# Reading an antibody interface on an ABM domain, one replacement at a time

The surface covered here is a mostly nonpolar patch, built from helices with a strand and loops along its edge. It is rich in alanine and methionine, with small glycine and serine gaps and a few polar side chains. It belongs to an ABM domain-containing protein from bacteria, and the binder is an antibody Fv, a heavy-chain and a light-chain variable domain. None of what follows has been tested in a laboratory: structures and outcomes alike are computed.

Target sequence: MGTITIFARMSVEPENVPQVKPLAEEGCRAVRDQPGTLTYDWHYSDEHGTLVVLETYADSAAHIAHMQAEGHGEMMGSLMALIGSIEFYVLGEPTADHAAMLSAVPGAQFYSELANK

Starting binder: VH: EVQLQESGPSLVKPSQTLSLTCSVTGDSITNNRWSWIRKFPGNKLEYMGYIANRRETYYHPSLKSRISITRDTSKNQHYLQLSSVTTEDTATYYCANQQLEYWGEGTLVTVSA VL: DIVLTQSPATLSVTPGDSVSLSCRASQSVSFLFHWYQQKSHESPRLLIKYIKKRASGIPSRFSGSGSGTDFTLSINSVETEDFGMYFCQQSFIPPYTFGGGTKLEIK

Predicted structure:
Amino acid sequence: MGTITIFARMSVEPENVPQVKPLAEEGCRAVRDQPGTLTYDWHYSDEHGTLVVLETYADSAAHIAHMQAEGHGEMMGSLMALIGSIEFYVLGEPTADHAAMLSAVPGAQFYSELANK
Amino acid sequence: EVQLQESGPSLVKPSQTLSLTCSVTGDSITNNRWSWIRKFPGNKLEYMGYIANRRETYYHPSLKSRISITRDTSKNQHYLQLSSVTTEDTATYYCANQQLEYWGEGTLVTVSA
Amino acid sequence: DIVLTQSPATLSVTPGDSVSLSCRASQSVSFLFHWYQQKSHESPRLLIKYIKKRASGIPSRFSGSGSGTDFTLSINSVETEDFGMYFCQQSFIPPYTFGGGTKLEIK
């Protein structure tokens, strides 16, 4: 199994960005203890009013461990309350169990690898 | 606005197949994943399964040998079939979207000889 | 299977009271935890999704909180229209499961 990449794009009103920033910082601190979380990058555009999060995991087990990490659910619950819409793209070949978990995330869309370098 | 309506028989005999239809208006059924849920006497809710785009399905393990969820995009409907029913399958059956935000009105199905 | 245990089973209150309904999960459900209301002869209605996000059209007197395995639905100043059944639900680990419900009834 190869890496799993998550790309999430969420609408966030500018007045909510100050509340989102500490959640993003909390998430970034938490992943320092997760060797299977390879990238975890958060970006916001005032022009588009959107938050973009790019995540890369060593495999399905690494992403499941990330989702189960202490504090993750609380951070995500707070984040979900601050966003409007969400697009959630799963890139790679998740295991059947992992895909079943991700299917409950709103807007989850699965893309298999077409090519790489 | 998305609206859902269940239809089908209200009485089914033991060992027969329960067949229900969910009619969806206000959106194409290809734009979502669609679920079936049932509520037993005594207020116990059970998530039965869903059908996704391109006909991928998920079924509750206890029902997997008896359940089939299918769809017809031309009619904008999805369907529940539950085979070999017993009186323990008596429940109110609901269809809903995957996120359980839009629910049908529910239809009571009684399994009785 | 993840078991969701709701307490109390019945809560008798007077309109205007503030109440809290509890739901405990047998293991962590991340943020995929939701609350539903079901009044007599009606379909379930989504109240709170993802622990604390109110669904569209839900009055602000409803709020959700919790973390890990312990979750709370709060109703600030119960109104007569609020009486009925309340269910918690998790959609993190299949099979998705519901709690046994709490009945909110008039004292």

Binder residues are numbered sequentially along each chain. On the target, the helices supply M67, Q68, G73, E74, M76, G77, S78, M80, A100, S103 and A104, among others. Strand residues A108 and F110 and loop residues V105 and P106 complete the patch.

In the starting model, the light chain covers much of this ground. F31 lies against G73, M76 and M80, Y50 against M80 and P106, and K52 and K53 reach polar groups nearby. The heavy chain works mainly around S103, through R33.

Each candidate below changes one or two residues of the baseline, the best design so far. Before reading each outcome, try to guess it from the chemistry.

## 1. Heavy chain: R to K at position 33 and R to K at position 54

R33, in CDR-H1, hydrogen-bonds to S103 and its backbone and rests against that residue. R54, in CDR-H2, has no steady target contact. Both replacements keep a positive charge.

After these two replacements, the binder is expected to bind about as before, so the baseline stays unchanged. K33 now only skims S103 and A108, and K54 still touches nothing steadily. Keeping the charge may help offset the lost contacts at position 33.

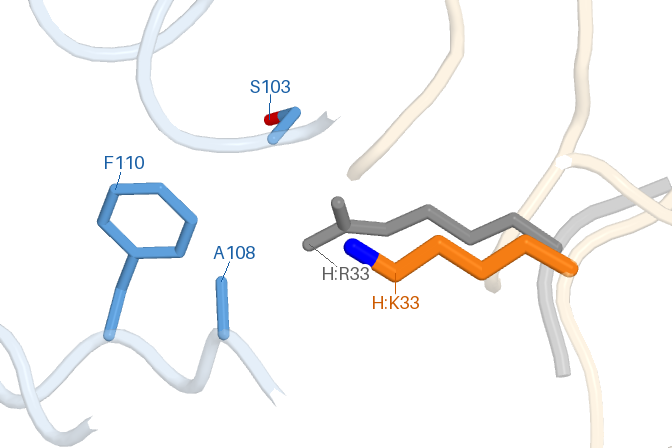
Heavy-chain R to K at position 33, old side chain gray and new one orange, near target residues S103, A108 and F110 in blue. In every panel, a dashed line is a polar contact in that particular model; the text follows the consensus of the predictions, so the two can differ.

## 2. Light chain: Y to A at position 96

Y96, in CDR-L3, makes only marginal contact with the target's A100 and A104. Alanine removes nearly all of its side chain.

In silico, this replacement should raise affinity for the target, and A96 joins the baseline. A96 itself has no steady contact. Elsewhere, light-chain S28 gains a backbone hydrogen bond to Q68, and light-chain L32 now rests against V105. Removing a bulky ring that contributes little may let its neighbours settle better.

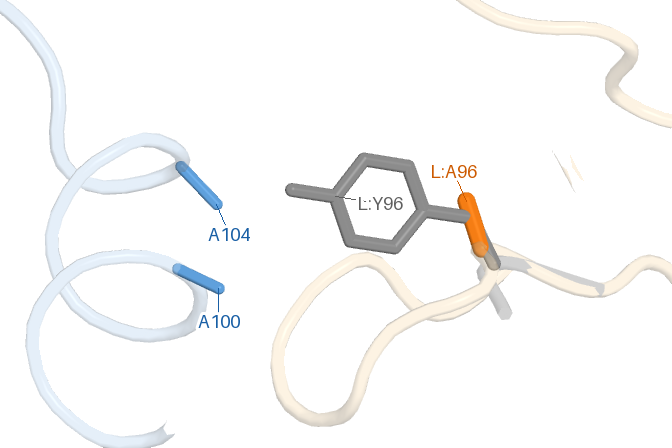
Light-chain Y to A at position 96, near target residues A100 and A104.

## 3. Light chain: K to N at position 52

K52, in CDR-L2, lies along G77, S78 and A81 and hydrogen-bonds to S78. Asparagine is polar but shorter and uncharged.

Under this variant, interaction with the target is predicted to be strongly disfavoured, and K52 stays in the baseline. N52 keeps no steady target contact. The likely reason is reach: the shorter side chain loses everything the lysine was touching.

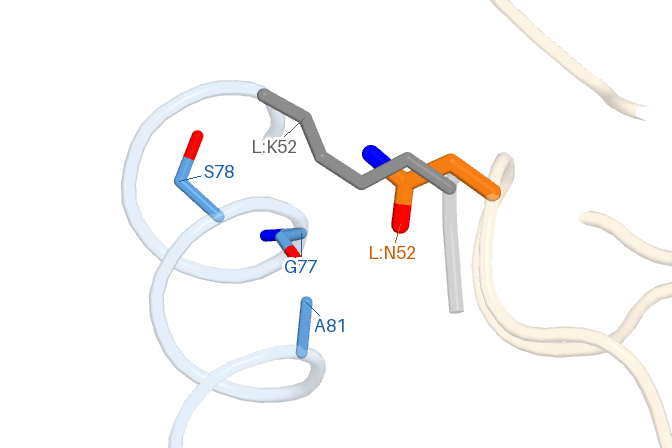
Light-chain K to N at position 52, near target residues G77, S78 and A81.

## 4. Light chain: S to W at position 28

S28, in CDR-L1, rests against Q68 and hydrogen-bonds to it through its own backbone. Tryptophan puts a large aromatic group in place of a small polar one.

After this replacement, the binder is predicted to bind far more loosely, so S28 is kept. W28 does lie against Q68, A69 and E70, but the backbone bond disappears, as does light-chain S30's hydrogen bond to the backbone of M67. The extra bulk probably disturbs this edge of the interface more than its new contacts repay.

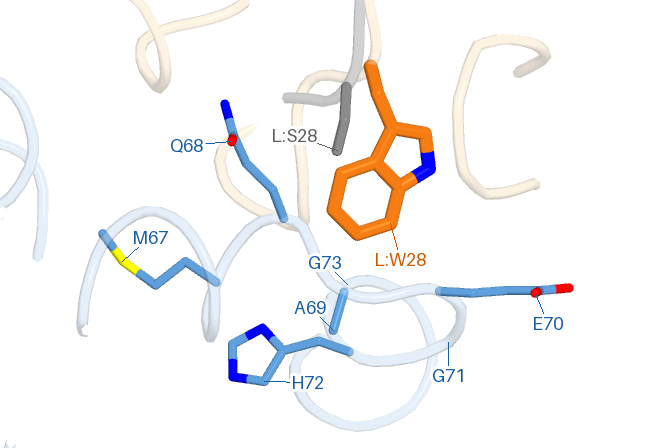
Light-chain S to W at position 28, near target residues M67, Q68, A69, E70, G71, H72 and G73.

## 5. Heavy chain: Q to L at position 99; light chain: S to R at position 30

Q99, in CDR-H3, just grazes P106. S30, in CDR-L1, hydrogen-bonds to the backbone of M67. One replacement swaps a polar side chain for a nonpolar one; the other adds length and charge.

In silico, the pair should lower affinity for the target by a large margin, and neither replacement is carried forward. The model places neither new side chain reliably, so the contacts cannot explain the loss. Nor can it be assigned to one replacement from this candidate alone.

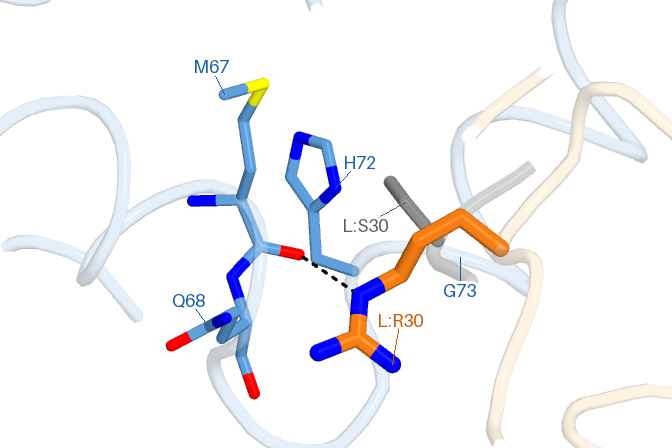
Light-chain S to R at position 30, near target residues M67, Q68, H72 and G73.

## 6. Heavy chain: Y to R at position 50

Y50, in CDR-H2, touches S103 only lightly. Arginine trades its aromatic ring for a long, charged side chain.

Under this variant, interaction with the target is predicted to be largely unaffected, and the baseline keeps Y50. R50 also touches S103 only lightly. Light-chain S28 loses its contacts with Q68, at no clear predicted cost. With little contact on either side of the swap, a small effect is unsurprising.

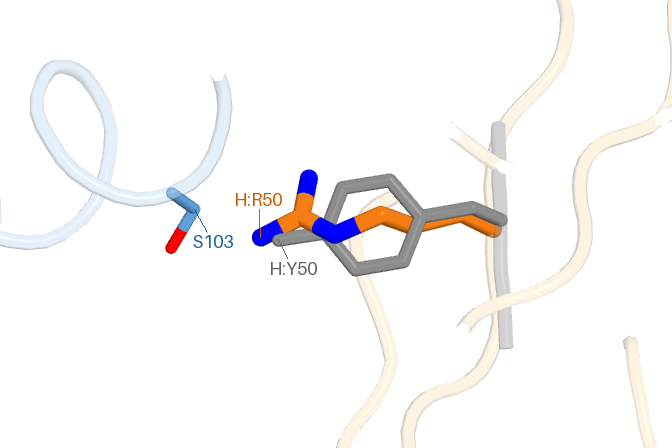
Heavy-chain Y to R at position 50, near target residue S103.

## 7. Heavy chain: Q to H at position 98 and Q to L at position 99

Both residues sit in CDR-H3. Q98 hydrogen-bonds to the backbone of S103, while Q99 grazes P106. Leucine at 99 returns here with a different partner.

After this pair of replacements, the binder is predicted to bind tighter, and both H98 and L99 enter the baseline. H98 hydrogen-bonds to S103 itself and rests against it, while L99 lies against A104 and P106. A nonpolar side chain plausibly suits those two nonpolar neighbours, though the pair's benefit cannot be divided between its members.

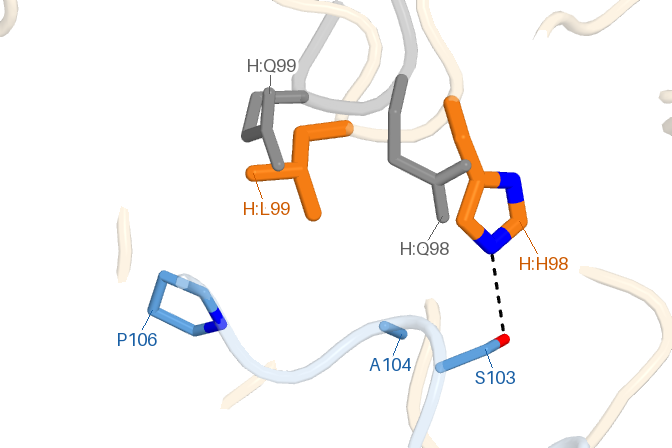
Heavy-chain Q to H at position 98 and Q to L at position 99, near target residues S103, A104 and P106.

## 8. Light chain: S to G at position 30

In the current baseline, S30 makes only light contact with M67, H72 and G73. Glycine removes its side chain altogether.

In silico, this replacement should not noticeably alter affinity for the target, and S30 remains. G30 keeps a faint contact with G73. The serine side chain seems to contribute little here.

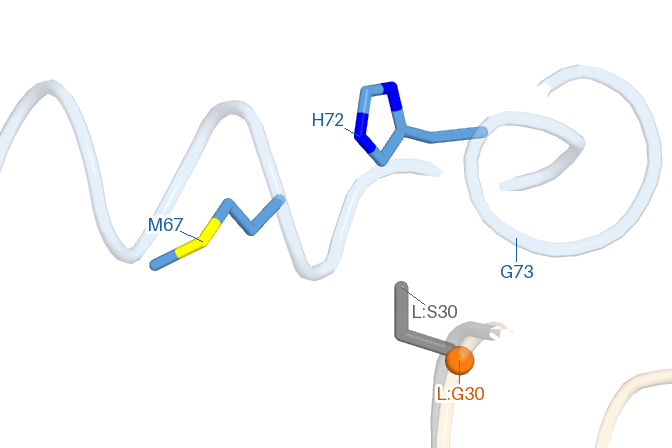
Light-chain S to G at position 30, near target residues M67, H72 and G73.

## 9. Light chain: V to A at position 29 and F to W at position 31

Both positions are in CDR-L1. V29 has no steady target contact; F31 lies against G73, M76 and M80. The first replacement trims a side chain, and the second enlarges an aromatic one.

Under this variant, interaction with the target is predicted to be favoured, and A29 and W31 join the baseline. W31 keeps all three contacts and adds V105 and P106, while A29 still touches nothing steadily. A larger aromatic surface plausibly covers more of this nonpolar ground, although the share due to A29 is unknown.

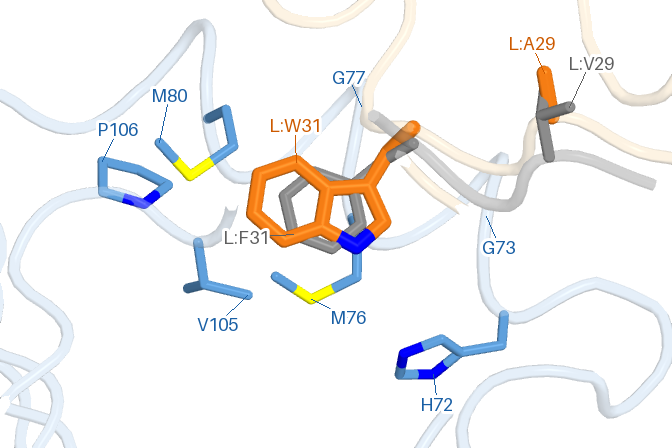
Light-chain V to A at position 29 and F to W at position 31, near target residues H72, G73, M76, G77, M80, V105 and P106.

## 10. Heavy chain: H to Q at position 98; light chain: P to T at position 94

H98 hydrogen-bonds to S103 and rests against it. P94, in CDR-L3, lies against A100 and M101. The first replacement restores the starting residue, now beside L99.

After these changes, the binder is predicted to bind more loosely, so H98 and P94 stay. Q98 still rests against S103 but loses the hydrogen bond, and T94 only skims A100 and M101. Both sites lose contact, so either could contribute.

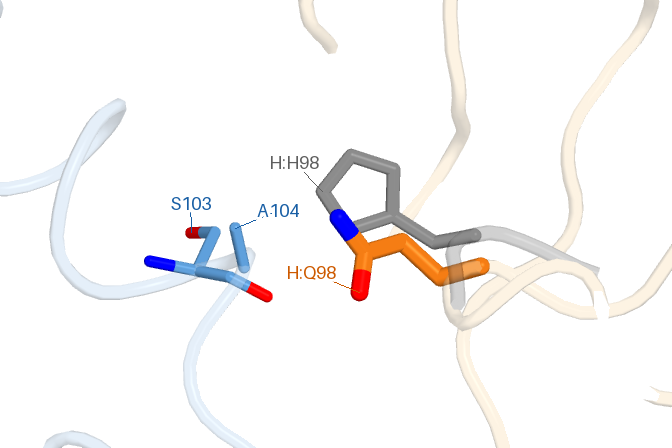
Heavy-chain H to Q at position 98, near target residues S103 and A104.

## 11. Light chain: Y to S at position 50 and I to N at position 51

These neighbours sit in CDR-L2. Y50 lies against M80 and P106, while I51 skims G73 and G77. Both replacements are more polar.

In silico, the pair should lower affinity for the target, and the baseline keeps Y50 and I51. S50 holds on to M80 but loses P106, and N51 makes only light contact with E74 and G77. K52 gains a salt bridge with E74 yet gives up its contacts with S78 and A81. Losing the large aromatic surface at 50 is a plausible cause, but the pair leaves it unproven.

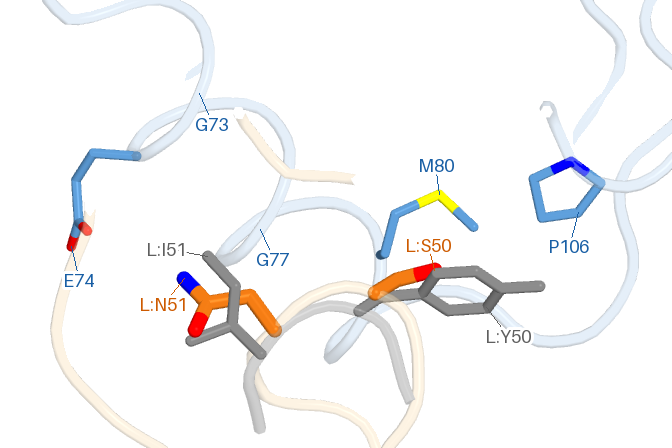
Light-chain Y to S at position 50 and I to N at position 51, near target residues G73, E74, G77, M80 and P106.

## 12. Light chain: S to K at position 30 and P to V at position 94

S30 touches M67, H72 and G73 lightly, and P94 lies against A100 and M101. Lysine brings length and charge; valine remains nonpolar.

Under this variant, interaction with the target is predicted to be strongly disfavoured, and neither replacement is kept. K30 hydrogen-bonds to the backbone of Q68 and rests against Q68 and G73, while V94 retains both of P94's contacts. These local contacts look sound, so they do not explain the loss.

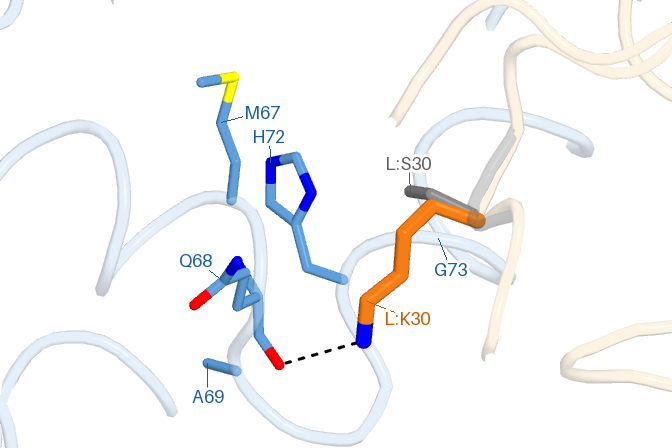
Light-chain S to K at position 30, near target residues M67, Q68, A69, H72 and G73.

## 13. Light chain: S to F at position 30

The same serine, with its light contacts to M67, H72 and G73, now gives way to a large aromatic residue, with nothing else changed.

After this replacement, the binder is predicted to bind far more loosely, and S30 stays. F30 actually rests more fully against all three target residues. The contacts therefore do not account for the result; a poor fit for the added bulk is one possibility.

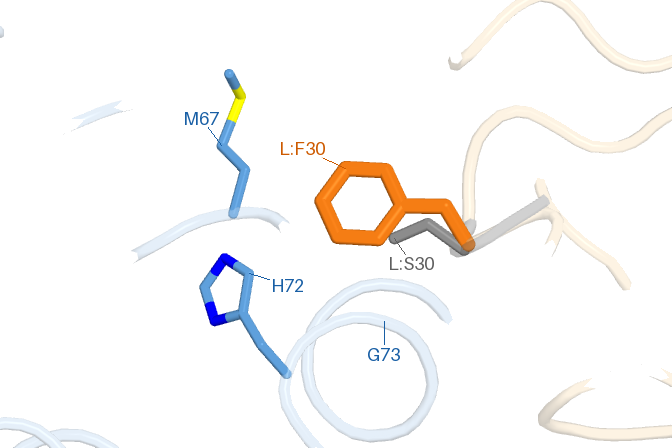
Light-chain S to F at position 30, near target residues M67, H72 and G73.

## 14. Heavy chain: R to K at position 33

R33 now rests against S103 and F110 and hydrogen-bonds to the backbone of A108. This candidate places lysine there without a second replacement.

In silico, the change should not noticeably alter affinity for the target, and the baseline keeps R33. K33 only skims S103 and F110. Heavy-chain Y58 and L99 also lose contacts, with A100 and A104 respectively. The shared positive charge may be part of why lysine is tolerated.

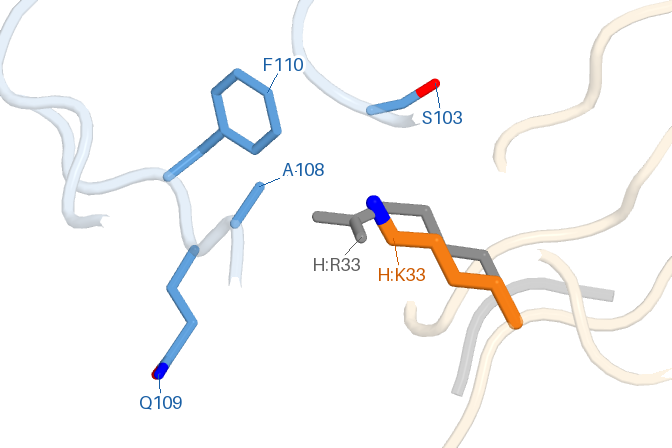
Heavy-chain R to K at position 33, near target residues S103, A108, Q109 and F110.

## 15. Heavy chain: Y to Q at position 50; light chain: P to G at position 94

In this baseline, heavy-chain Y50 hydrogen-bonds to S103 and rests against it, more than it did when arginine was tried. P94 lies against A100 and M101.

Under this variant, interaction with the target is predicted to be disfavoured, and both original residues remain. Q50 only grazes S103, and G94 has no steady contact. Contact is lost at both sites, so the cause cannot be pinned to one.

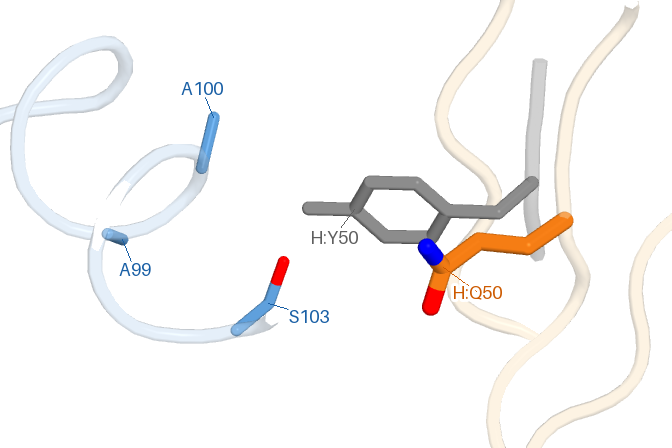
Heavy-chain Y to Q at position 50, near target residues A99, A100 and S103.

## 16. Heavy chain: R to Y at position 33; light chain: S to V at position 91

R33 contacts S103, F110 and the backbone of A108. S91, in CDR-L3, grazes A104. Tyrosine removes a positive charge, and valine makes position 91 nonpolar.

After these replacements, the binder is predicted to bind far more loosely, so neither is adopted. Y33 still rests against S103 but loses F110 and A108, while V91 settles against A104. The lost charge and contacts at 33 may matter, but valine's effect is not isolated.

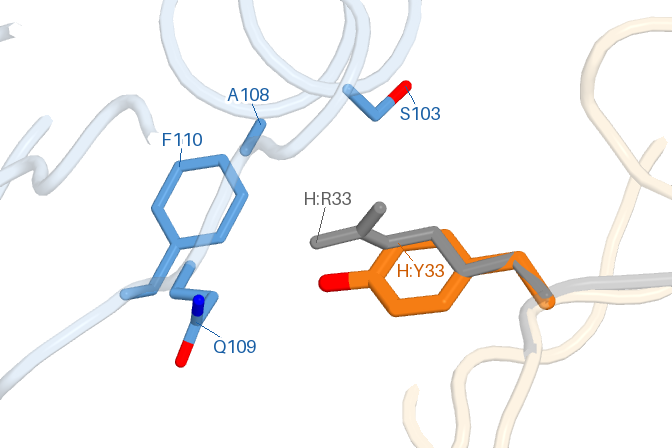
Heavy-chain R to Y at position 33, near target residues S103, A108, Q109 and F110.

## 17. Heavy chain: R to L at position 33; light chain: Y to N at position 50

R33 has the same contacts as before, and light-chain Y50 lies against M80 and P106. Leucine is nonpolar and uncharged; asparagine is small and polar.

In silico, this pair should lower affinity for the target, and R33 and Y50 stay. L33 only skims S103, and N50 keeps M80 but loses P106. Either loss could contribute.

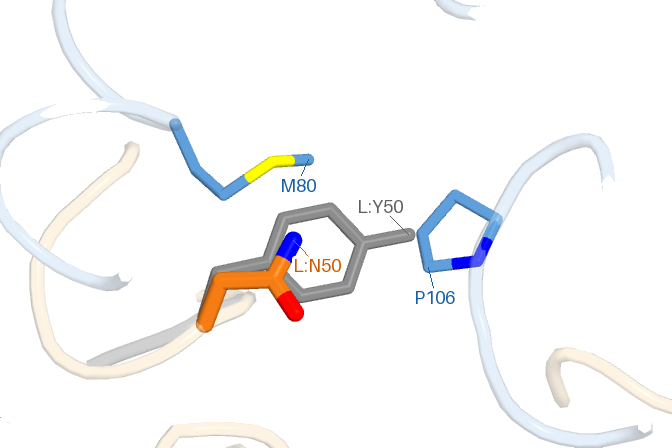
Light-chain Y to N at position 50, near target residues M80 and P106.

## 18. Heavy chain: Y to E at position 58

Y58, in CDR-H2, rests against A100. Glutamate replaces its ring with a negative charge.

Under this variant, interaction with the target is predicted to be essentially unaffected, and the baseline keeps Y58. E58 has no steady target contact, and R33 no longer rests against S103 or F110. The tyrosine's contact with A100 seems to add little.

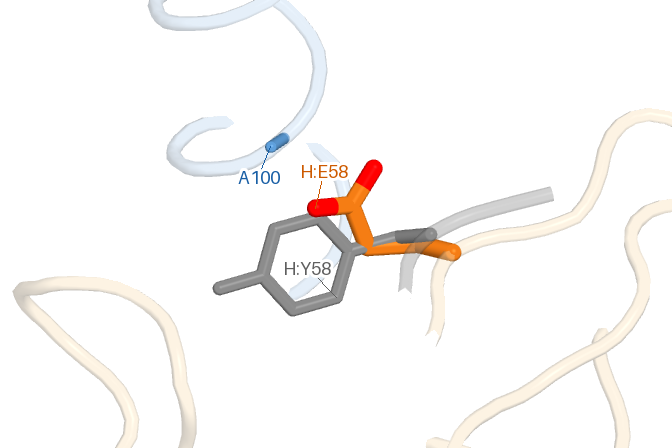
Heavy-chain Y to E at position 58, near target residue A100.

## The final design

The best design is therefore the baseline reached with candidate 9. It carries H98 and L99 in the heavy chain and A29, W31 and A96 in the light chain. It is predicted to bind far more tightly than the starting binder.

Final binder: VH: EVQLQESGPSLVKPSQTLSLTCSVTGDSITNNRWSWIRKFPGNKLEYMGYIANRRETYYHPSLKSRISITRDTSKNQHYLQLSSVTTEDTATYYCANHLLEYWGEGTLVTVSA VL: DIVLTQSPATLSVTPGDSVSLSCRASQSASWLFHWYQQKSHESPRLLIKYIKKRASGIPSRFSGSGSGTDFTLSINSVETEDFGMYFCQQSFIPPATFGGGTKLEIK

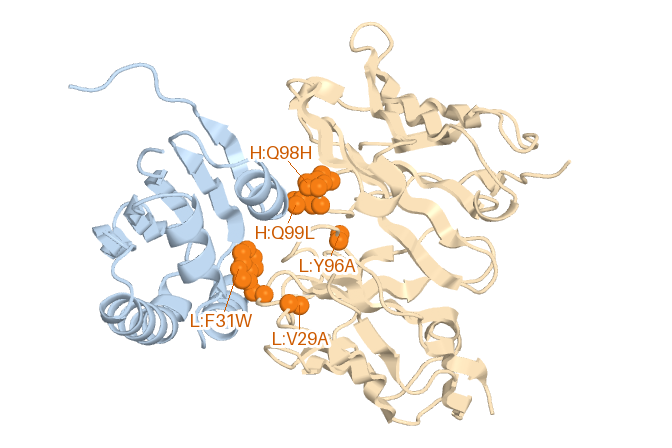
The whole final complex, with the target pale blue, the binder pale orange, and the side chains that differ from the start shown as orange spheres.

## What this target wants from a binder

The predictions favor a broad aromatic side chain at light-chain position 31, over the nonpolar ground formed by M76, M80, V105 and P106. Tryptophan is the better choice seen there, though it arrived together with A29. Light-chain position 50 also appears to want its tyrosine: serine and asparagine both lose P106 in weaker candidates, but each came with another replacement.

Light-chain position 52 gives a clearer lesson. Its lysine reaches S78 and A81, and asparagine alone is predicted to be very costly. A long side chain that can hydrogen-bond is the safer choice.

Around S103, the predictions favor histidine at heavy-chain position 98 with leucine beside it at 99, where A104 and P106 offer a nonpolar surface. Treat them as a pair, since neither was modelled as a lone replacement. At heavy-chain position 33, arginine and lysine perform about equally, whereas tyrosine and leucine appear only in weaker pairs. Keeping a positive charge there is sensible, if not proven.

Proline at light-chain position 94 is worth keeping by default. Threonine, valine and glycine all appear in weaker candidates, but never alone.

The clearest thing to avoid is bulk at the edge of CDR-L1. Tryptophan at position 28 and phenylalanine at position 30 are each predicted to be very harmful alone, despite making contacts, while glycine at 30 is predicted to be harmless. Arginine and lysine at 30 also appear in much weaker pairs. Small residues seem to suit this edge best.

Finally, contacts are not all equal. Removing the ring at light-chain position 96 is predicted to help, and losing the contact at heavy-chain position 58 is predicted to cost little. The predictions reward side chains that suit their surroundings, not simply those that touch more of the target.